# Side-chain recognition between a minibinder and a DUF2190 family protein

The starting design was an 81-residue helical minibinder that laid its first and fourth helices against a bacterial DUF2190 family protein. All structures, and whether each change helped or hindered binding, were computed and were not checked by experiment.

Target sequence: MTALTESRYTRHREGTVTAHKVKGSTQIFKGGIVCADSTGHAVPGSDTAGQTFIGVAIEDADNSSGSDGDVNVRVMARGVFSFAKGGSITQADLGQPLYIVDDQTVAVVSTVTNDIQAGRLEGFDGTDVWLRIDLH

Starting binder sequence: SNVELLSLSERRRMKRILFELHAVGDARGHEEETRELWRVFGGGMSEEEFLRRTRSMSRNEFRQLLKAFFRMIDAVDEALQ

Predicted starting complex, target first:
Amino acid sequence: MTALTESRYTRHREGTVTAHKVKGSTQIFKGGIVCADSTGHAVPGSDTAGQTFIGVAIEDADNSSGSDGDVNVRVMARGVFSFAKGGSITQADLGQPLYIVDDQTVAVVSTVTNDIQAGRLEGFDGTDVWLRIDLH
Amino acid sequence: SNVELLSLSERRRMKRILFELHAVGDARGHEEETRELWRVFGGGMSEEEFLRRTRSMSRNEFRQLLKAFFRMIDAVDEALQ
Repeated sequence: MTALTESRYTRHREGTVTAHKVKGSTQIFKGGIVCADSTGHAVPGSDTAGQTFIGVAIEDADNSSGSDGDVNVRVMARGVFSFAKGGSITQADLGQPLYIVDDQTVAVVSTVTNDIQAGRLEGFDGTDVWLRIDLH
Repeated sequence: SNVELLSLSERRRMKRILFELHAVGDARGHEEETRELWRVFGGGMSEEEFLRRTRSMSRNEFRQLLKAFFRMIDAVDEALQ
């Protein structure tokens, strides 16, 4: 293995929208928060140990009758999305991290158990909040 | 604790420190940040004892302590909203 000594063509693809294999017996709804579970399969986001935030679903993905990886889901890894508040989130929290409660609900760190960050508080949308996500 | 005496800007600054420490999950190598916590949350405990206790915590114990401090700040923010 050696360092480059000339230009290379590096294969690339769109990075804002990514596709992920969905866990068996699982349904994901468009607009929901999506996590990878402990085996790396996409599931609806929840406050569950071992989950990692991977984006917001841009399509429905119904693997309810399938095995691991039979269906893919495309997710948006960057943007500002509106979700419900899990408990109190106030103006004092502006710009601070927000954490996953479920696939449509976020909260401040003191409210959750497993501290799975989805993004930062961007603002308020009526009784909901704007969540800024920026996965790289 | 003196959390109720903090201004909004001071509470926001304290939360930035709490988030930095929460991300690391370890007080060792972060004495200045931990000292900042002591000034607000130490409750009469000496700086030396506070730093000693926090350095001896596991990652989980330390993160749970930090979440308790978050809750204290959040309670003030909620009461004042």

Residues numbered 88 and above belong to the target, and the others named here to the binder. On helix 1, Leu8 touched target Ala92, Arg12 hydrogen-bonded to the backbone of Ala92 and Leu94, and Lys15 formed a salt bridge with Asp93. Phe19 covered Gln96, Pro97, Tyr99 and Val109, while His22 lay against Val109 and hydrogen-bonded to Asp115. On helix 4, Lys67 paired with Asp115, Phe70 rested on Val109, and Asp74 and Asp77 brought negative charge close to Asp93. Each mutant was made from, and compared with, the best design so far, called the parent.

1. Arg16Pro, Lys67Met and Phe70Pro together ranked far worse, and no reliable bound pose emerged. Methionine could not reproduce the bonds from Lys67 to target Asp115 and the Val112 backbone, and the prolines probably disturbed both binding helices.

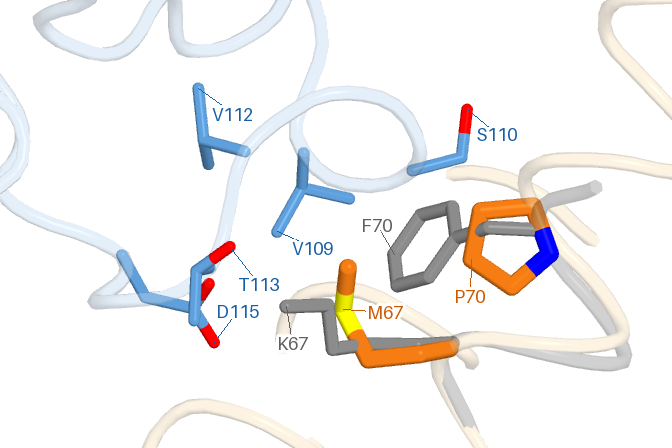
Lys67Met and Phe70Pro are overlaid on the parent's pose near target Val109, Val112 and Asp115, with old side chains gray, new ones orange and target residues blue. The close-ups each come from a single predicted structure, whose polar contacts are dashed; some don't hold up in repeat predictions, and the text doesn't count them.

2. Arg71Lys, Asp74Asn and Gln81Glu were predicted to be harmful. In the parent, Arg71 and Asp74 had engaged target Ser110, and Gln81 had touched Thr90. Although the substitutions were conservative in shape, the mutant could not be placed with confidence, leaving the cause unresolved.

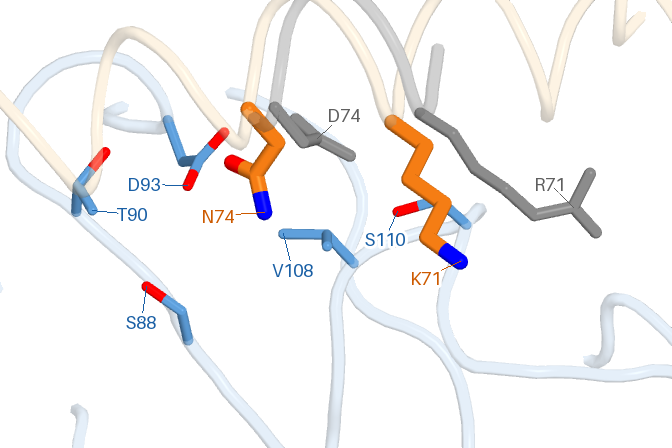
Asp74Asn and Arg71Lys are shown with target Ser88, Asp93 and Ser110.

3. With Arg12Val, Lys15Asn and Phe19Lys, the modelled interface deteriorated greatly and its geometry became uncertain. Helix 1 probably lost too much at once: its hydrogen bonds to the target backbone, its salt bridge to Asp93 and its aromatic cover over Pro97.

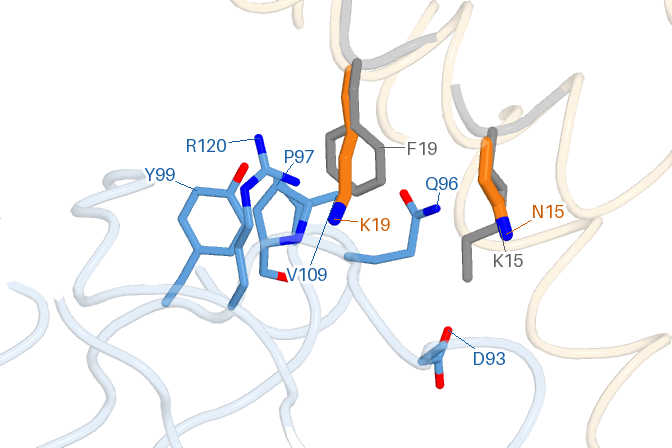
Phe19Lys and Lys15Asn are overlaid on the parent's pose beside target Asp93, Gln96, Pro97 and Tyr99.

4. His22Phe ranked better and became the parent. The phenyl ring still lay against target Val109 and Asp115, without histidine's hydrogen bond. Binder Arg63 gained a salt bridge to Asp115, which may have compensated.

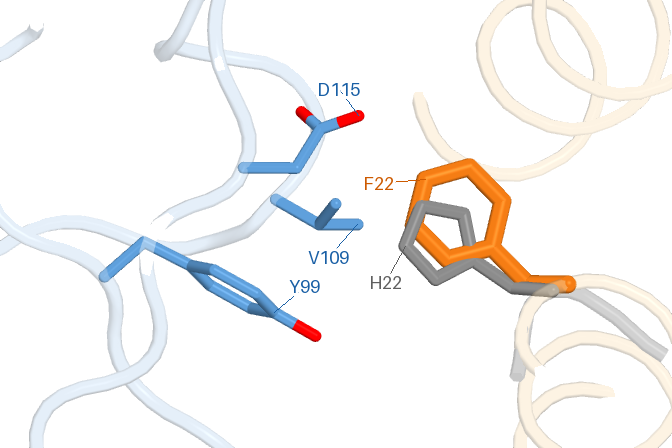
His22Phe is shown with target Tyr99, Val109 and Asp115.

5. Phe22Arg with Lys67Gln was predicted to be very harmful, giving no dependable pose. The pair removed a ring from target Val109 and a charged partner from Asp115, and the new arginine apparently could not make up for them.

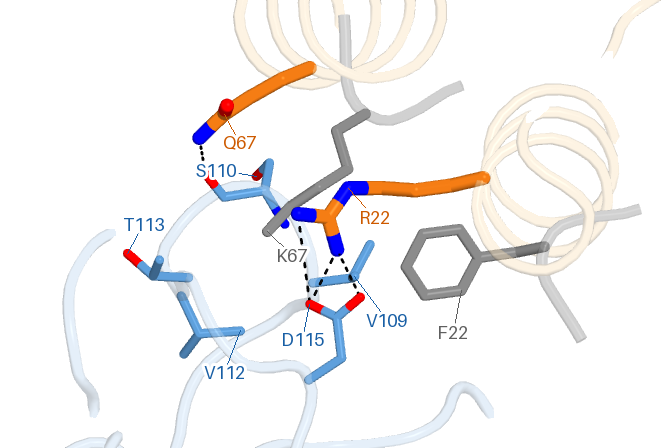
Lys67Gln and Phe22Arg appear beside target Val109, Val112 and Asp115.

6. The mutant carrying Ser9Ala, Arg16Gln and Asp74Leu ranked worse. Leucine removed a negative charge near target Asp93 and touched Ser88, but gave up the hydrogen bond to Ser110. Binder Arg71 and Glu78 also lost their packing against Ser110 and Ser88, respectively. These losses may have outweighed the electrostatic relief, though positions 9 and 16, without steady contacts, could have acted indirectly.

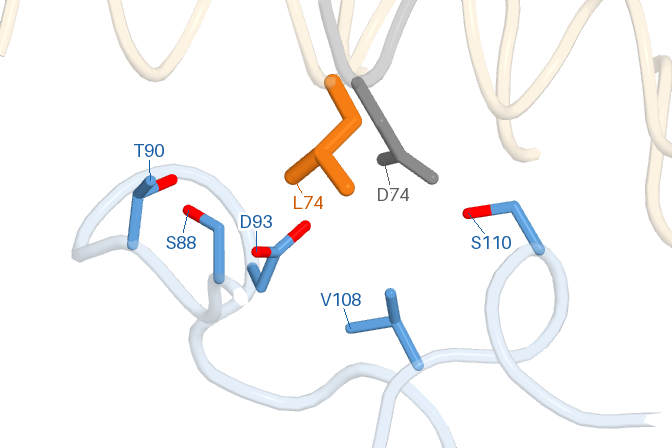
Asp74Leu is shown with target Ser88, Asp93 and Ser110.

7. Combining Arg16Gln, Phe22His and Phe70Tyr made the modelled interface deteriorate. The new side chains hydrogen-bonded to target Gln96, Asp115 and Asp93, respectively. However, Phe19 lost contact with Gln96 and Val109, and Arg63 lost its salt bridge, suggesting that the added bonds came at a cost to the surrounding fit.

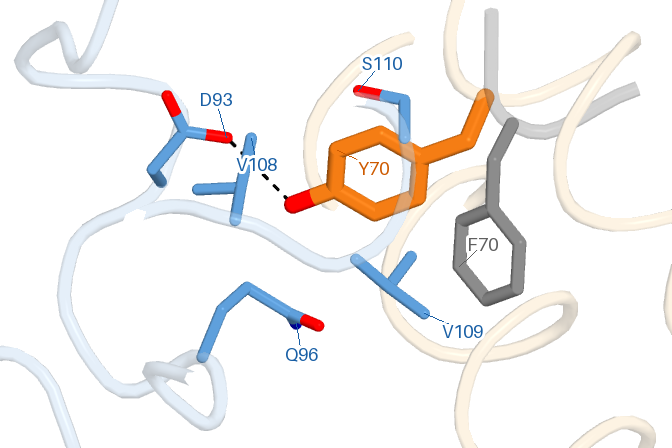
Phe70Tyr appears with target Asp93, Val108, Val109 and Ser110.

8. Phe19Asn, Thr34Leu and Phe70Tyr were predicted to be helpful and were carried forward. Asn19 hydrogen-bonded to target Gln96 while still touching Pro97. Tyr70 bonded to Asp93 and spread across Val108, Val109 and Ser110, where phenylalanine had reached only Val109. Leu34, on helix 2, made no steady contact. Tyrosine may have fitted better alongside the smaller residue at 19, but no substitution was isolated.

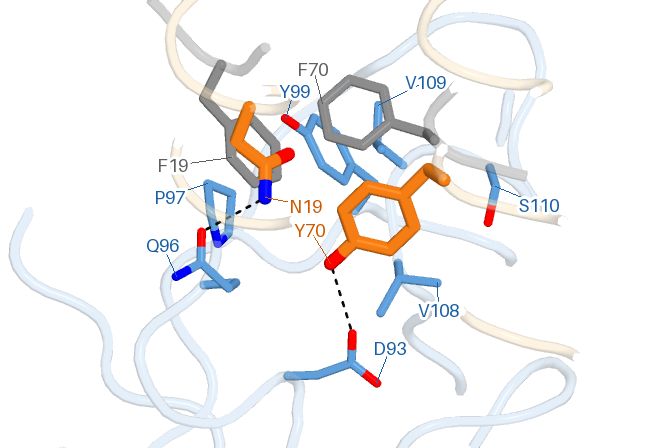
Phe19Asn and Phe70Tyr are shown with target Asp93, Gln96, Pro97 and Val109.

9. The reversal Phe22His improved the modelled interface and was retained. Histidine kept the packing against target Val109 and Asp115 and restored the hydrogen bond to the latter. Since phenylalanine had been preferred in mutant 4, the better ring seemed to depend on its surroundings, which now included Asn19 and Tyr70.

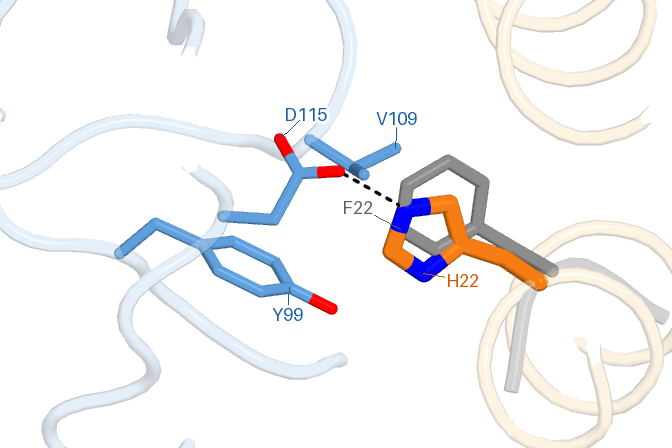
Phe22His appears beside target Tyr99, Val109 and Asp115.

10. Arg12Tyr ranked worse. Tyrosine preserved the contact with target Ala92 and the hydrogen bond to the Leu94 backbone, but lost the one to Gln91. A lone hydroxyl was probably less able than a branched guanidinium group to span this stretch of backbone.

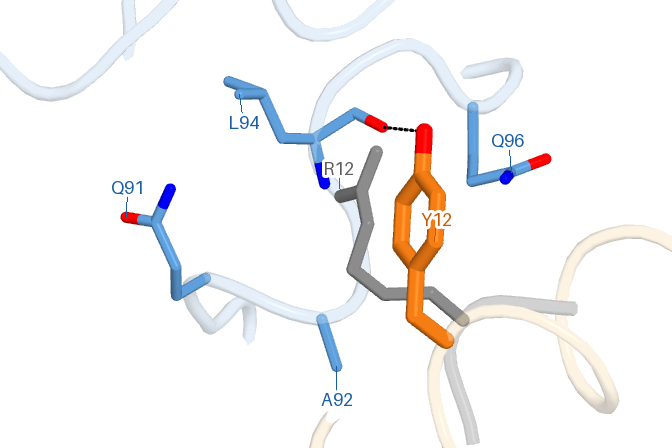
Arg12Tyr is shown with target Gln91, Ala92 and Leu94.

11. Arg63Met and Tyr70Lys ranked far worse, with no trustworthy placement on the target. Arg63 had only grazed Asp115 in this parent, whereas Tyr70 had bonded to Asp93 and covered Val108 through Ser110. Loss of the tyrosine was therefore the likelier cause, though it was not tested alone.

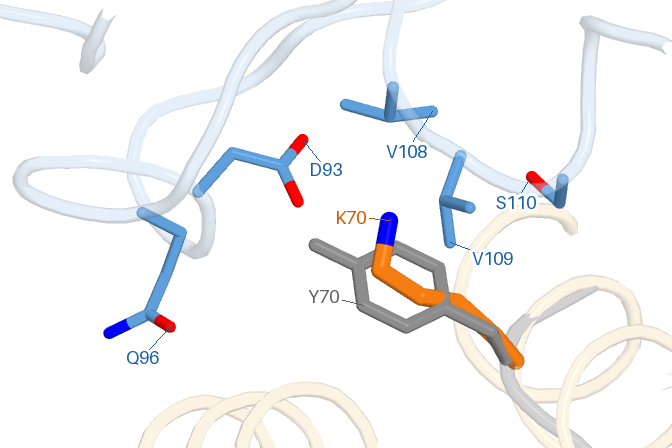
Tyr70Lys appears with target Asp93, Val108, Val109 and Ser110.

12. With Arg12Gln and Asp74Leu the modelled interface improved, giving a new parent. Gln12 still touched target Ala92 but surrendered arginine's backbone bonds. Leu74 exchanged the Ser110 hydrogen bond for packing against Ser88 and removed a charge near Asp93. Further along helix 4, Asp77 and Glu78 gained hydrogen bonds to Thr90 and Ser88, although Asp77 also came close to Asp93. Because Asp74Leu had also been part of mutant 6, any benefit from it probably depended on the other residues present.

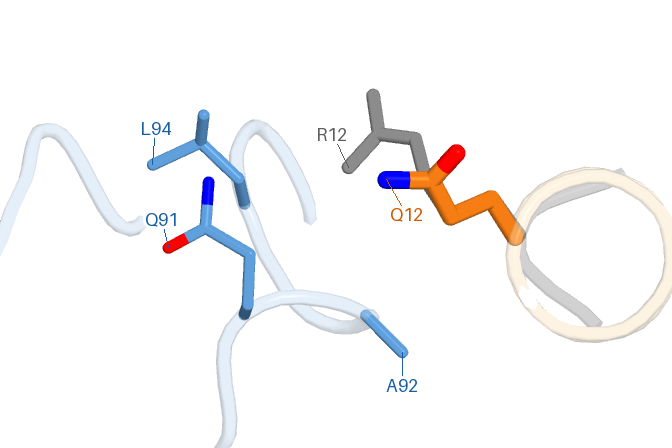
Arg12Gln is shown beside target Gln91, Ala92 and Leu94.

13. Gln12Arg, Asn60Ala and Leu74Asp were predicted to be harmful. Arg12 recovered its backbone bonds and Asp74 its bond to target Ser110, but the carboxylate again sat near Asp93, and Asp77 lost its bond to Thr90. Position 60 had no steady contact, so this near reversal supported the pairing of Gln12 with Leu74.

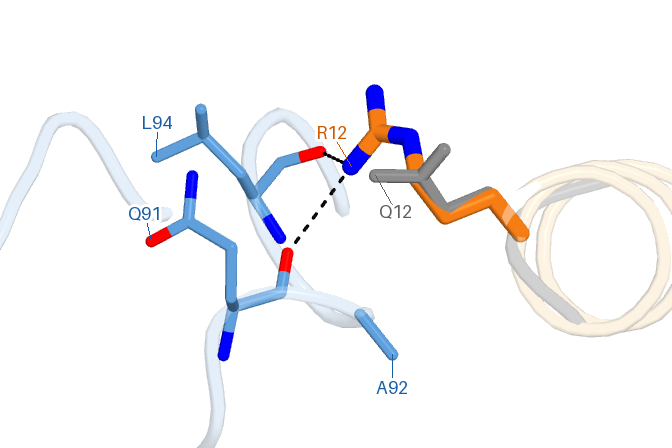
Gln12Arg appears with target Gln91, Ala92 and Leu94.

14. The combination of Asn19His, Arg28Pro and Glu31Asp ranked worse. His19 maintained the contacts with target Gln96 and Pro97, while Lys67 lost its packing against Val109 and Arg63 regained a salt bridge to Asp115. Positions 28 and 31 had no steady target contacts. These mixed changes did not clearly explain the result.

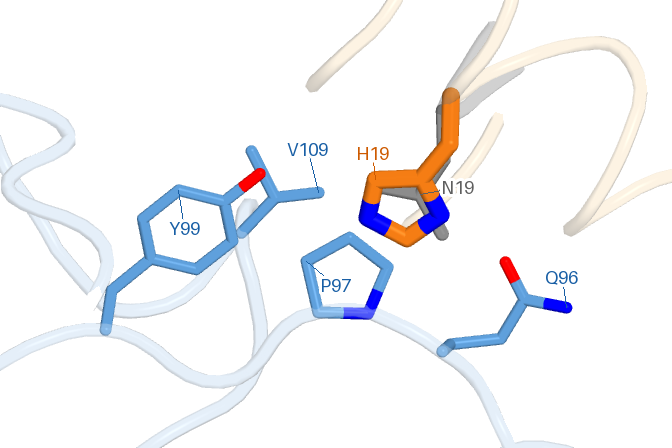
Asn19His is shown with target Gln96, Pro97 and Tyr99.

15. Asp26Ser was predicted to be harmless, ranking about level with the parent, and was not adopted. Neither side chain at this loop position engaged the target steadily.

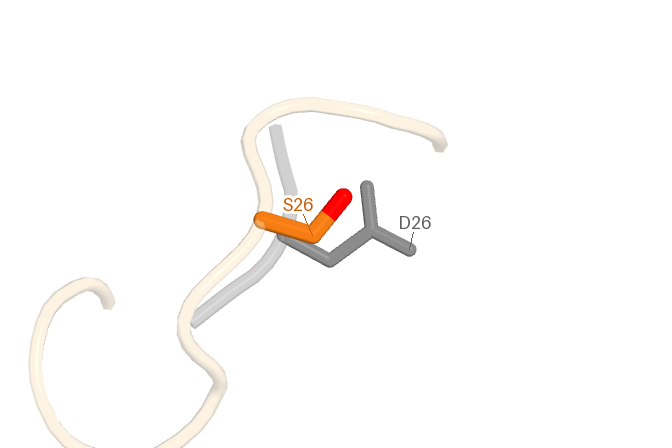
Asp26Ser is shown with no target residue close enough to draw.

16. Under Leu8Tyr, Arg16Asn and Asn19Met, the modelled interface deteriorated. Tyr8 hydrogen-bonded to the backbone of target Gln91, Asn16 took over the bond to Gln96, and Met19 lay across Pro97, Tyr99 and Val109. Lys15, however, lost its packing against Ala92 and Asp93, and Lys67 its packing against Ser110. The added bulk may have unsettled existing contacts.

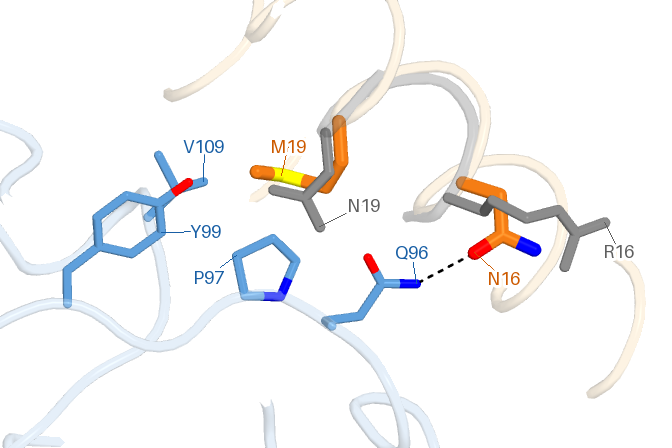
Asn19Met and Arg16Asn appear with target Gln96, Pro97, Tyr99 and Val109.

17. Val24Ser with Thr54Leu left the ranking essentially unchanged, and the parent was kept. These positions, on helices 1 and 3, made no lasting target contact before or after substitution.

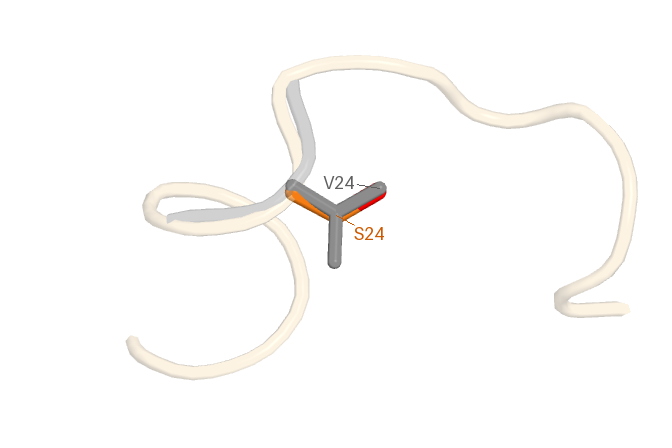
Val24Ser is shown without target residues, none being near enough to draw.

18. Gln12Ser, Asn19Met and Asp77Gly were predicted to be very harmful, and the bound arrangement was uncertain. The replaced side chains had touched target Ala92 and hydrogen-bonded to Gln96 and Thr90. Glycine may also have loosened the end of helix 4.

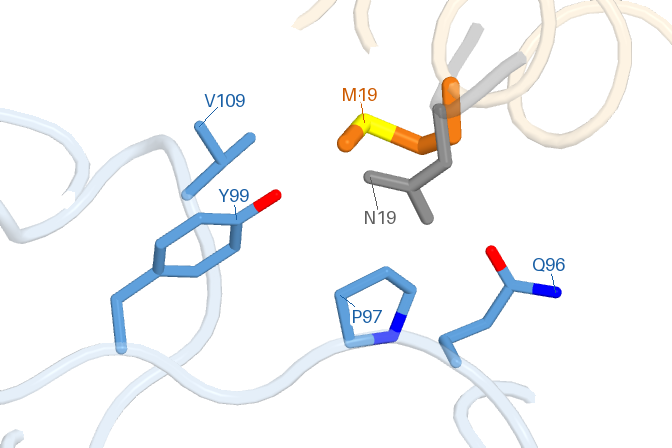
Asn19Met appears beside target Gln96, Pro97 and Tyr99.

The best design overall was mutant 12, which ranked far better than the start and had a confidently predicted interface. It carried Arg12Gln, Phe19Asn, Thr34Leu, Phe70Tyr and Asp74Leu.

Final binder sequence: SNVELLSLSERQRMKRILNELHAVGDARGHEEELRELWRVFGGGMSEEEFLRRTRSMSRNEFRQLLKAFYRMILAVDEALQ

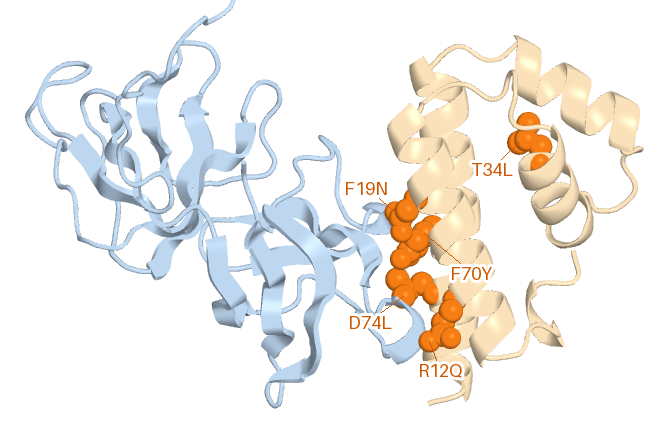
The final complex is shown with the target pale blue, the binder pale orange and side chains that differ from the start as orange spheres.

The predictions favored a binder that surrounded target Val109 with side chains able both to pack and to bond to nearby aspartates: Tyr70 to Asp93, and His22 and Lys67 to Asp115. Histidine's advantage over phenylalanine appeared only in the later background. Elsewhere on helix 1, the favored arrangement placed Leu8 and Gln12 against Ala92, a positive Lys15 at Asp93, and a small polar Asn19 at Gln96. On helix 4, it placed a nonpolar Leu74 against Ser88, favored in combination with Gln12, while Asp77 and Glu78 hydrogen-bonded to Thr90 and Ser88.

The predictions disfavored tyrosine at 12, and also combinations that put proline or glycine in the binding helices, replaced Lys15, Arg16 or Lys67, or introduced lysine or arginine at 19, 22 or 70. Added hydrogen bonds did not guarantee a better ranking, and their value appeared to depend on how the rest of the interface fitted around them.